# Design review: an antibody Fv against an archaeal glutamyl-tRNA reductase dimerisation domain-containing protein

The target is a tetrapyrrole biosynthesis glutamyl-tRNA reductase dimerisation domain-containing protein from Archaea.

Target sequence, possibly a single domain: MVHNRNKLIDLFIGNISNSIVHKILEKAIDNEEIVSRYEKELLNSWEIAKKYREKINPKTKLPEKDIEYVKDKIIKKVRKELVLRISKGYENIDLNLIEKLVDESLEKMEII

Starting Fv, numbered sequentially along each chain: VH: EVQLVQSGAEVKKPGSSVKVSCKASGGSFSSSAFSWVRQAPGQGLEWMGGIDPIFGTANYAQKFQGRVTITADESTSTAYMELSSLRSEDTAVYYCARTHPIDVSPLMGIGSWGQGTLVTVSS VL: NFMLTQPHSVSESPGKTVTISCTRSSGNIGNSAVYWYQQRPGSAPTTVIYRNDERPSGVPDRFSGSIDSSSNSASLTISGLKTEDEADYYCQSSDRSLYALVFGGGTKLTVL

Here is the predicted structure of the unmutated complex.
Amino acid sequence: MVHNRNKLIDLFIGNISNSIVHKILEKAIDNEEIVSRYEKELLNSWEIAKKYREKINPKTKLPEKDIEYVKDKIIKKVRKELVLRISKGYENIDLNLIEKLVDESLEKMEII
Amino acid sequence: EVQLVQSGAEVKKPGSSVKVSCKASGGSFSSSAFSWVRQAPGQGLEWMGGIDPIFGTANYAQKFQGRVTITADESTSTAYMELSSLRSEDTAVYYCARTHPIDVSPLMGIGSWGQGTLVTVSS
Amino acid sequence: NFMLTQPHSVSESPGKTVTISCTRSSGNIGNSAVYWYQQRPGSAPTTVIYRNDERPSGVPDRFSGSIDSSSNSASLTISGLKTEDEADYYCQSSDRSLYALVFGGGTKLTVL
Repeated sequence: MVHNRNKLIDLFIGNISNSIVHKILEKAIDNEEIVSRYEKELLNSWEIAKKYREKINPKTKLPEKDIEYVKDKIIKKVRKELVLRISKGYENIDLNLIEKLVDESLEKMEII
Repeated sequence: EVQLVQSGAEVKKPGSSVKVSCKASGGSFSSSAFSWVRQAPGQGLEWMGGIDPIFGTANYAQKFQGRVTITADESTSTAYMELSSLRSEDTAVYYCARTHPIDVSPLMGIGSWGQGTLVTVSS
Repeated sequence: NFMLTQPHSVSESPGKTVTISCTRSSGNIGNSAVYWYQQRPGSAPTTVIYRNDERPSGVPDRFSGSIDSSSNSASLTISGLKTEDEADYYCQSSDRSLYALVFGGGTKLTVL
């Protein structure tokens, strides 16, 4: 059974986005029990994203077209989810963290 | 079962900088956060800052903001703390510390402690 | 921000029970978990209580932790005191609004 490369990239995007969303949410919450639950979610998504990354060639720095696609999709996905949470009454969510965490994540995953 | 081994003692002049290393062995490098805690002679424990091993985001206690830099190098399993503009009151033992596994925020409690690094600042 | 206040020293005889208090000056003790560290002279600290009342592997069951919301405090209780328990003990909690760890001032336990 062979996954389409575009499918693997989209699965990677979804899991990285979930990790970043939960990292930003944990910084907004003043309740250690909730923060602990968010940390478990972000770590799980991070490990899943890592497994998909290992299946995507090249193993170091993707072509510029793929980098642009991946970065754009993650930023939009993270922003959409966080804006939804703000509309539901979540407080202290810092949208200014999005681009920084995306860049750090993509560097760690050898996308960039 | 995680072991943290720090670099050796240092003697520094006022105004200089020190960089202490902390090599982790055993356990997963990326599954818990690093913190740096110092203890001046005869004094209590003071948190300096910490670093998230996944995202590499460092956070610092307000007292040290602008003077401390905390970094981590996953490839060597080593965390670093650099303190600049040293003063005599910076004479202390500097401990690296790690949260319990799966606690990736440096604000969770400490599970493992390094042996400490004495930094003496004198003229 | 808040402070954690501990007694400067306590003493008790071998075989007896001692309780070391840790009082939070503002905000609820229950907002963040409390941790306890033991530091013998000339040594690095070690963790004896994790997350209010959990003992790390290797810590004797005569060490216990508790939280008292009515007095806004945490306590470390050591029963069956041994001379090897003579050490400094620190409580620690977190100020999530300042994103900082907060240590108590420490308590010197003397076993006479």

All structures and binding outcomes here are computed predictions, and none comes from an experiment.

## Design 1: heavy p.Gly56Trp

With heavy p.Gly56Trp in CDR-H2, predicted affinity falls relative to the starting Fv, which remains the current lead. The glycine only grazes target Lys108, and the tryptophan version cannot be placed reliably on the target. There may be no room for a large ring, or the loop may need a backbone shape that glycine adopts easily.

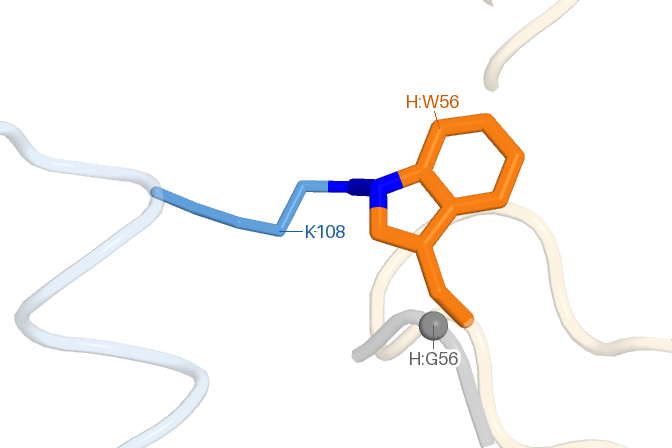
Heavy p.Gly56Trp beside target Lys108, with the old side chain in gray, the new one in orange and target residues in blue. Only one of the repeated predictions is pictured each time, with dashes for its possible hydrogen bonds; some don't hold up in repeat predictions, and the text doesn't count them.

## Design 2: heavy p.Ile102Val

Heavy p.Ile102Val, in CDR-H3, leaves predicted affinity about level and is not kept. Isoleucine rests against target Lys40 and Leu43, whereas the shorter valine just brushes target Glu39 and Leu43. Giving up this packing has no clear cost, which suggests that it contributes little.

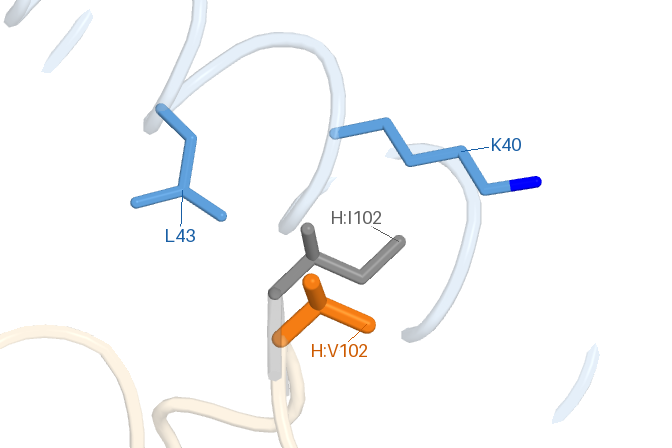
Heavy p.Ile102Val with target Lys40 and Leu43.

## Design 3: heavy p.Phe55Trp

Predicted affinity falls with heavy p.Phe55Trp in CDR-H2, so phenylalanine stays. Its ring nestles among target Ser19, Ile20, Lys23, Leu42 and Leu101, a largely nonpolar site formed by helices. The tryptophan design yields no dependable bound structure. A likely reading is that the site fits a phenyl ring too closely to accept the larger indole.

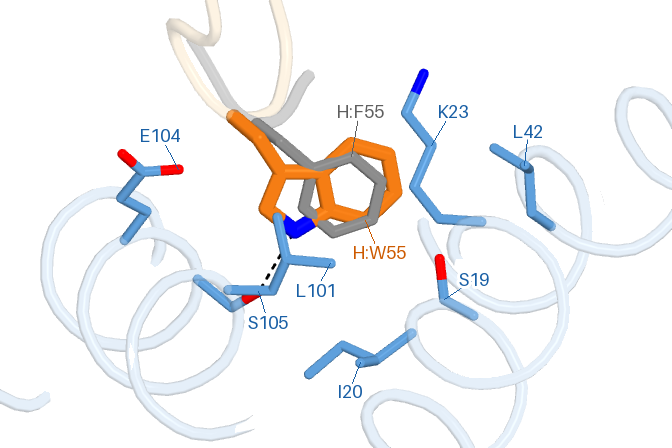
Heavy p.Phe55Trp among target Ser19, Ile20, Lys23, Leu42, Leu101, Glu104 and Ser105.

## Design 4: light p.Arg51Glu

The charge reversal light p.Arg51Glu, in CDR-L2, makes predicted affinity fall and is dropped. Arginine lies at the edge of contact with target Glu32 and Ser36, while the binding arrangement with glutamate is uncertain. Repulsion is a plausible cause, since the mutation puts a negative charge near the target's acidic Glu32 and Glu33.

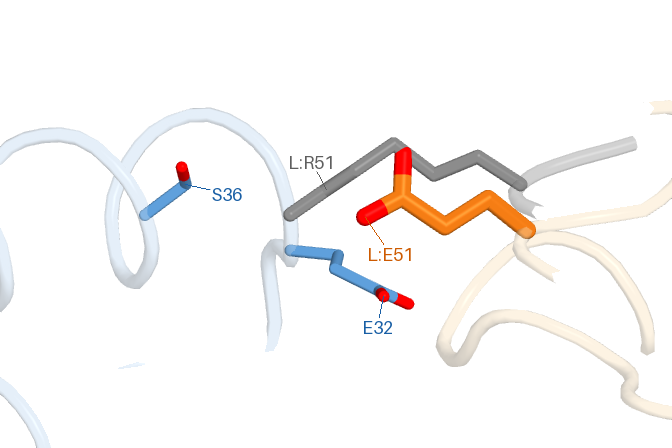
Light p.Arg51Glu with target Glu32 and Ser36.

## Design 5: light p.Ala33Phe

With light p.Ala33Phe in CDR-L1, predicted affinity rises, and this design becomes the current lead. Phenylalanine retains alanine's backbone hydrogen bond to target Glu32 and adds packing against both Glu32 and Glu33. Glutamates have nonpolar stems that a ring can cover, which may explain the gain.

Nearby, light Ser32 now touches target Glu32, and light Arg96 forms a salt bridge with it. Heavy Phe55 loses contact with target Ile20, as does heavy Ile102 with target Lys40.

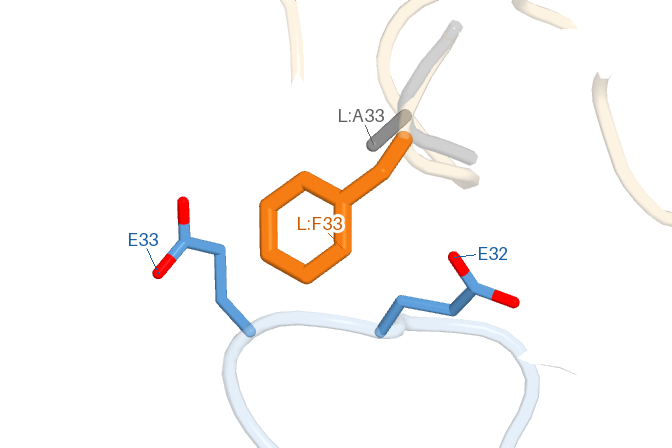
Light p.Ala33Phe with target Glu32 and Glu33.

## Design 6: heavy p.Asp52Asn

Predicted affinity holds steady with heavy p.Asp52Asn in CDR-H2, and the current lead keeps aspartate. The acid forms a salt bridge with target Lys23, whereas neutral asparagine finds no lasting partner. The bridge therefore seems to add little, perhaps because its attraction is offset by the cost of drawing both charges away from water.

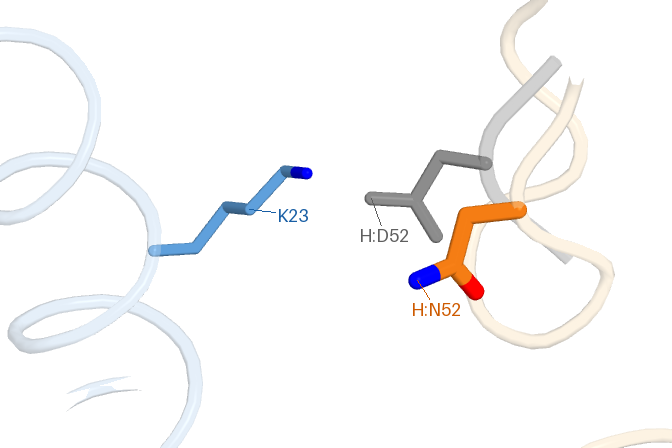
Heavy p.Asp52Asn with target Lys23.

## Design 7: heavy p.Val104Phe

Heavy p.Val104Phe, in CDR-H3, brings a fall in predicted affinity and is set aside. In the current lead, valine sits against target Glu39 and Leu43, and its backbone hydrogen-bonds to Glu39. Phenylalanine reaches target Leu42 as well but loses the hydrogen bond. The ring probably displaces the backbone, at a cost that the extra packing does not repay.

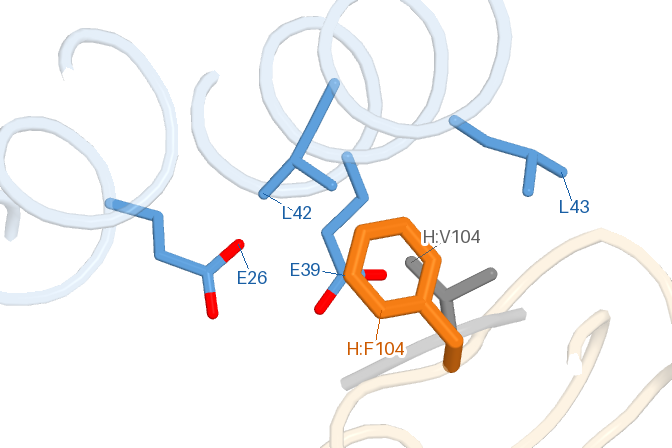
Heavy p.Val104Phe with target Glu26, Glu39, Leu42 and Leu43.

## Design 8: heavy p.Ile54Val

After heavy p.Ile54Val in CDR-H2, predicted affinity is much the same, so isoleucine is retained. It leans on target Trp46, while valine meets both Trp46 and Leu42, and neighbouring heavy Phe55 regains target Ile20. These added contacts bring no clear benefit, and either branched side chain appears to suit this hydrophobic patch.

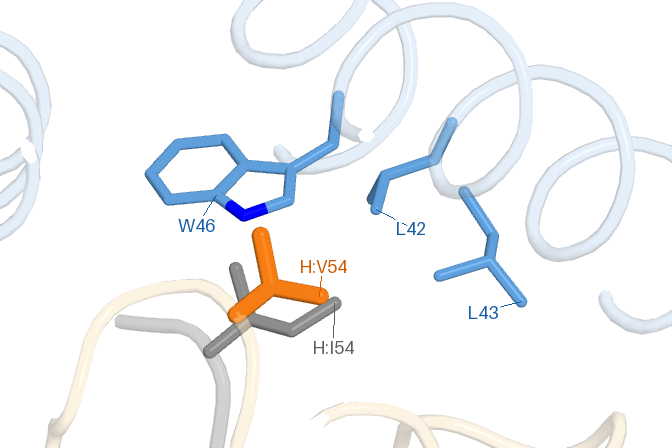
Heavy p.Ile54Val with target Leu42, Leu43 and Trp46.

## Design 9: light p.Asn52Arg

Predicted affinity rises with light p.Asn52Arg in CDR-L2, which joins light Phe33 in the current lead. Asparagine has no persistent contact with the target, but the longer, positive arginine forms a salt bridge with target Glu33. That pairing likely accounts for the improvement, even though heavy Met108 and light Ser32 no longer lie against target Glu32.

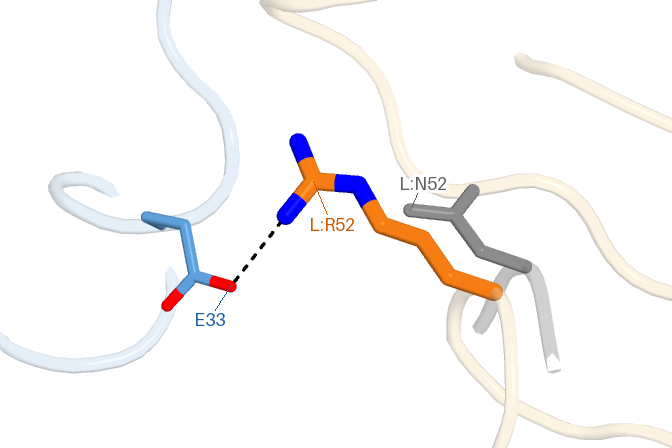
Light p.Asn52Arg with target Glu33.

## Design 10: light p.Arg52Lys

Light p.Arg52Lys makes no clear difference to predicted affinity, and arginine stays. Both residues form the salt bridge with target Glu33. This CDR-L2 position seems to need a positive charge on a long side chain, with no special requirement for arginine's guanidinium group.

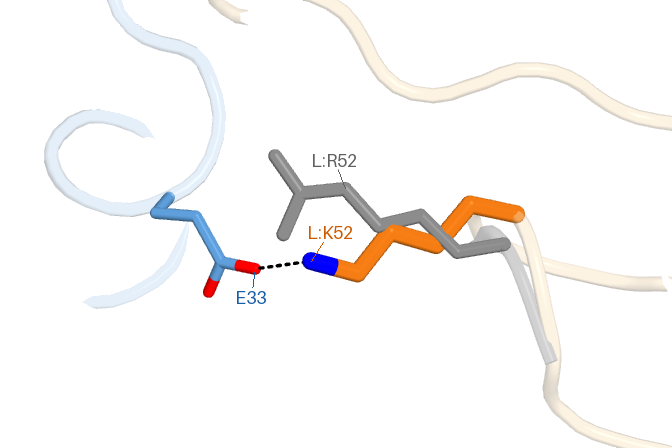
Light p.Arg52Lys with target Glu33.

## Design 11: light p.Phe33Leu

When CDR-L1 takes light p.Phe33Leu, predicted affinity falls, and the current lead stands. Phenylalanine now spans target Glu32, Glu33 and Ser36. Leucine preserves the backbone hydrogen bond to Glu32 but covers only that residue, and heavy Ser105 loses a hydrogen bond to target Glu39. Hydrophobicity alone appears insufficient here, and the ring's broad, flat face probably matters.

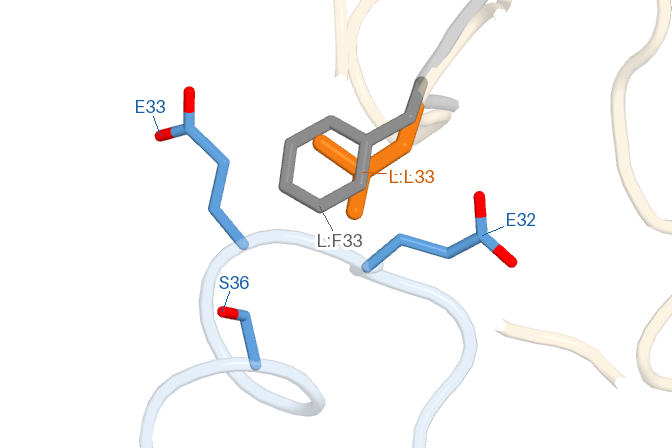
Light p.Phe33Leu with target Glu32, Glu33 and Ser36.

## Design 12: light p.Phe33Lys

With light p.Phe33Lys, predicted affinity falls steeply, and phenylalanine is again kept. Once the ring lying across target Glu32, Glu33 and Ser36 is replaced, no trustworthy complex emerges, so there are no new contacts to interpret. Lysine might seem a natural partner for these acids, but the result suggests that a flexible charged chain cannot substitute for aromatic packing at this position.

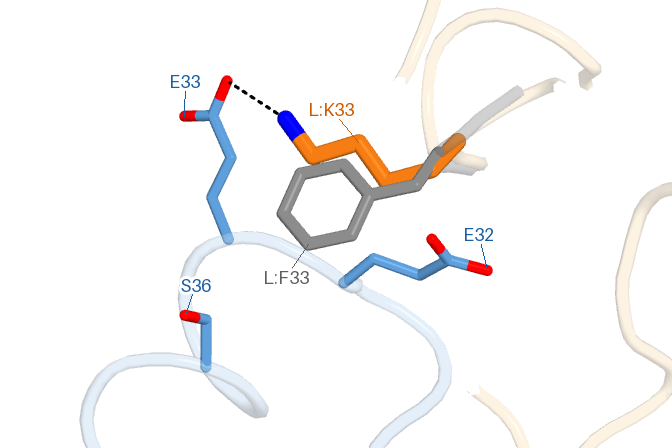
Light p.Phe33Lys with target Glu32, Glu33 and Ser36.

## Design 13: heavy p.Ser105Arg

Heavy p.Ser105Arg, in CDR-H3, causes a large fall in predicted affinity and is discarded. Serine hydrogen-bonds to target Glu39 through both backbone and side chain. Arginine merely rests against Glu39 and brings its positive charge close to target Lys23.

Elsewhere, light Arg96 loses its salt bridge to target Glu32, heavy Asp103 and Met108 part from target Glu39, and light Arg51 gains a hydrogen bond to target Ser36. Lost hydrogen bonding and charge repulsion probably both contribute to the fall.

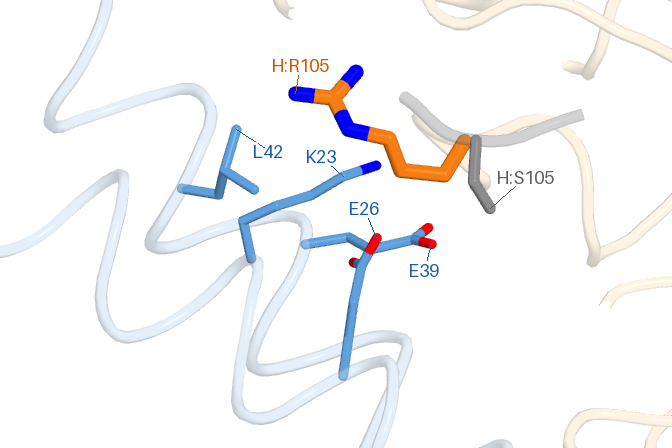
Heavy p.Ser105Arg with target Lys23, Glu26, Glu39 and Leu42.

## Design 14: heavy p.Ile102Gly

Heavy p.Ile102Gly, in CDR-H3, brings a rise in predicted affinity and is carried into the current lead. By this stage isoleucine only skims target Leu43, and glycine makes similarly faint contact with target Glu39, Lys40 and Leu43. The gains appear in CDR-H2, where heavy Ile54 adds target Leu42 and Leu43 and heavy Phe55 recovers target Ile20.

Removing the side chain, or freeing the backbone, may let the heavy chain settle more closely. Valine, neutral in the earlier background, is still branched and would offer little such freedom.

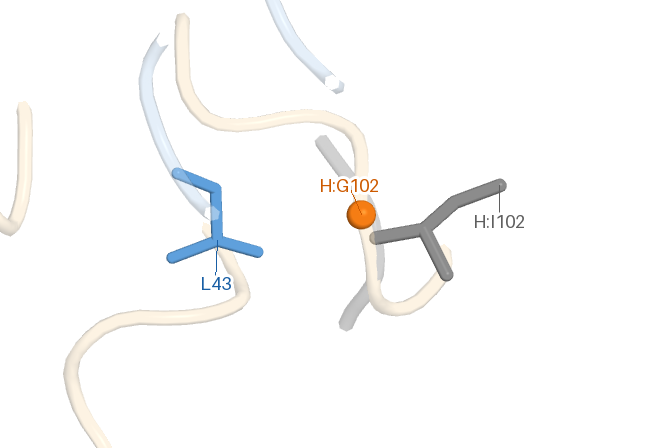
Heavy p.Ile102Gly with target Leu43.

## Design 15: light p.Arg96Tyr

Predicted affinity falls sharply with light p.Arg96Tyr in CDR-L3, so arginine remains. It stretches along target Asp30, Glu32 and Val35 and forms a salt bridge with Glu32. Tyrosine touches and hydrogen-bonds to Glu32 alone, while heavy Ser105 loses a hydrogen bond to target Glu39. This acidic stretch appears to favor arginine's charge and reach over a neutral ring.

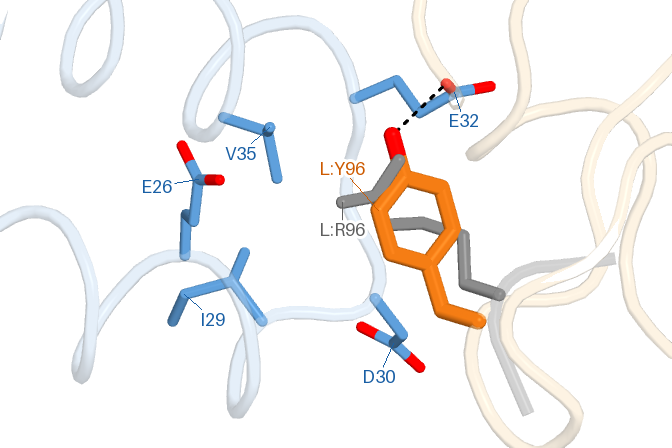
Light p.Arg96Tyr with target Glu26, Ile29, Asp30, Glu32 and Val35.

## Design 16: light p.Arg52Lys

Repeated with heavy Gly102 in place, light p.Arg52Lys leaves predicted affinity essentially unchanged and is not adopted. Lysine again preserves arginine's salt bridge to target Glu33, supporting the view that either long basic residue serves here.

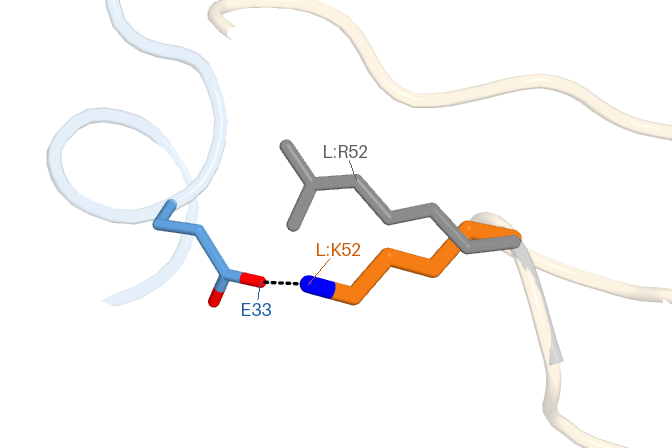
Light p.Arg52Lys beside target Glu33.

## Design 17: heavy p.Asp103Gln

With heavy p.Asp103Gln in CDR-H3, predicted affinity stays about where it is, and the current lead keeps aspartate. The acid sits near the like charge of target Glu39, whereas glutamine contacts target Ser36 and hydrogen-bonds to it. Heavy Met108 picks up target Val35, but light Arg51 loses its own hydrogen bond to Ser36. That exchange of partners may offset any benefit from easing the repulsion.

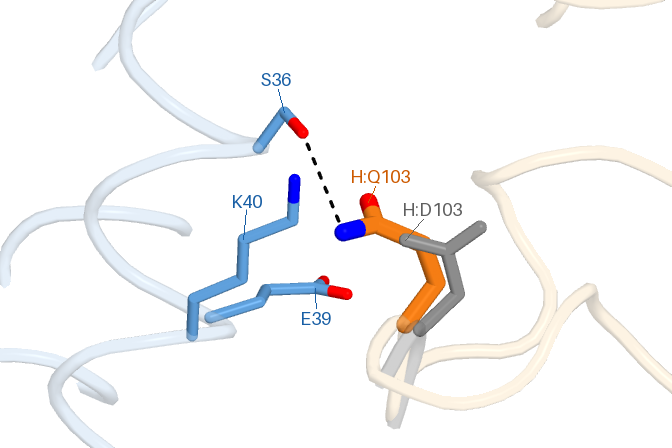
Heavy p.Asp103Gln with target Ser36, Glu39 and Lys40.

## The best design

Design 14 ranks highest, combining light p.Ala33Phe + light p.Asn52Arg + heavy p.Ile102Gly. Its predicted affinity is far above that of the starting Fv, and its interface is modelled with confidence.

Final sequence: VH: EVQLVQSGAEVKKPGSSVKVSCKASGGSFSSSAFSWVRQAPGQGLEWMGGIDPIFGTANYAQKFQGRVTITADESTSTAYMELSSLRSEDTAVYYCARTHPGDVSPLMGIGSWGQGTLVTVSS VL: NFMLTQPHSVSESPGKTVTISCTRSSGNIGNSFVYWYQQRPGSAPTTVIYRRDERPSGVPDRFSGSIDSSSNSASLTISGLKTEDEADYYCQSSDRSLYALVFGGGTKLTVL

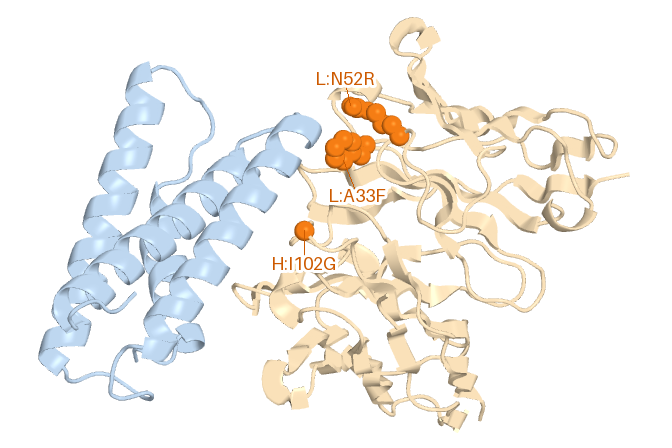
The whole final complex, with the target in pale blue, the binder in pale orange and side chains that differ from the start as orange spheres.

## What this target wants from a binder

Around target Asp30, Glu32 and Glu33, the predictions favor a ring flanked by positive charges: phenylalanine at light 33, arginine or lysine at light 52, and arginine at light 51 and 96. These roles do not appear interchangeable, since lysine at light 33 and tyrosine at light 96 both fare far worse.

At target Glu39, they favor compact residues that preserve the hydrogen bonds, namely heavy Val104 and Ser105, with glycine nearby at heavy 102. The hydrophobic surface of target Ile20, Leu42, Leu43, Trp46 and Leu101 suits heavy Phe55 together with isoleucine or valine at heavy 54. The negative charges at heavy 52 and 103 each seem dispensable.

The predictions argue against bulky replacements at heavy 55, 56, 104 and 105, an acid at light 51, and trading the ring at light 33 for a smaller aliphatic side chain.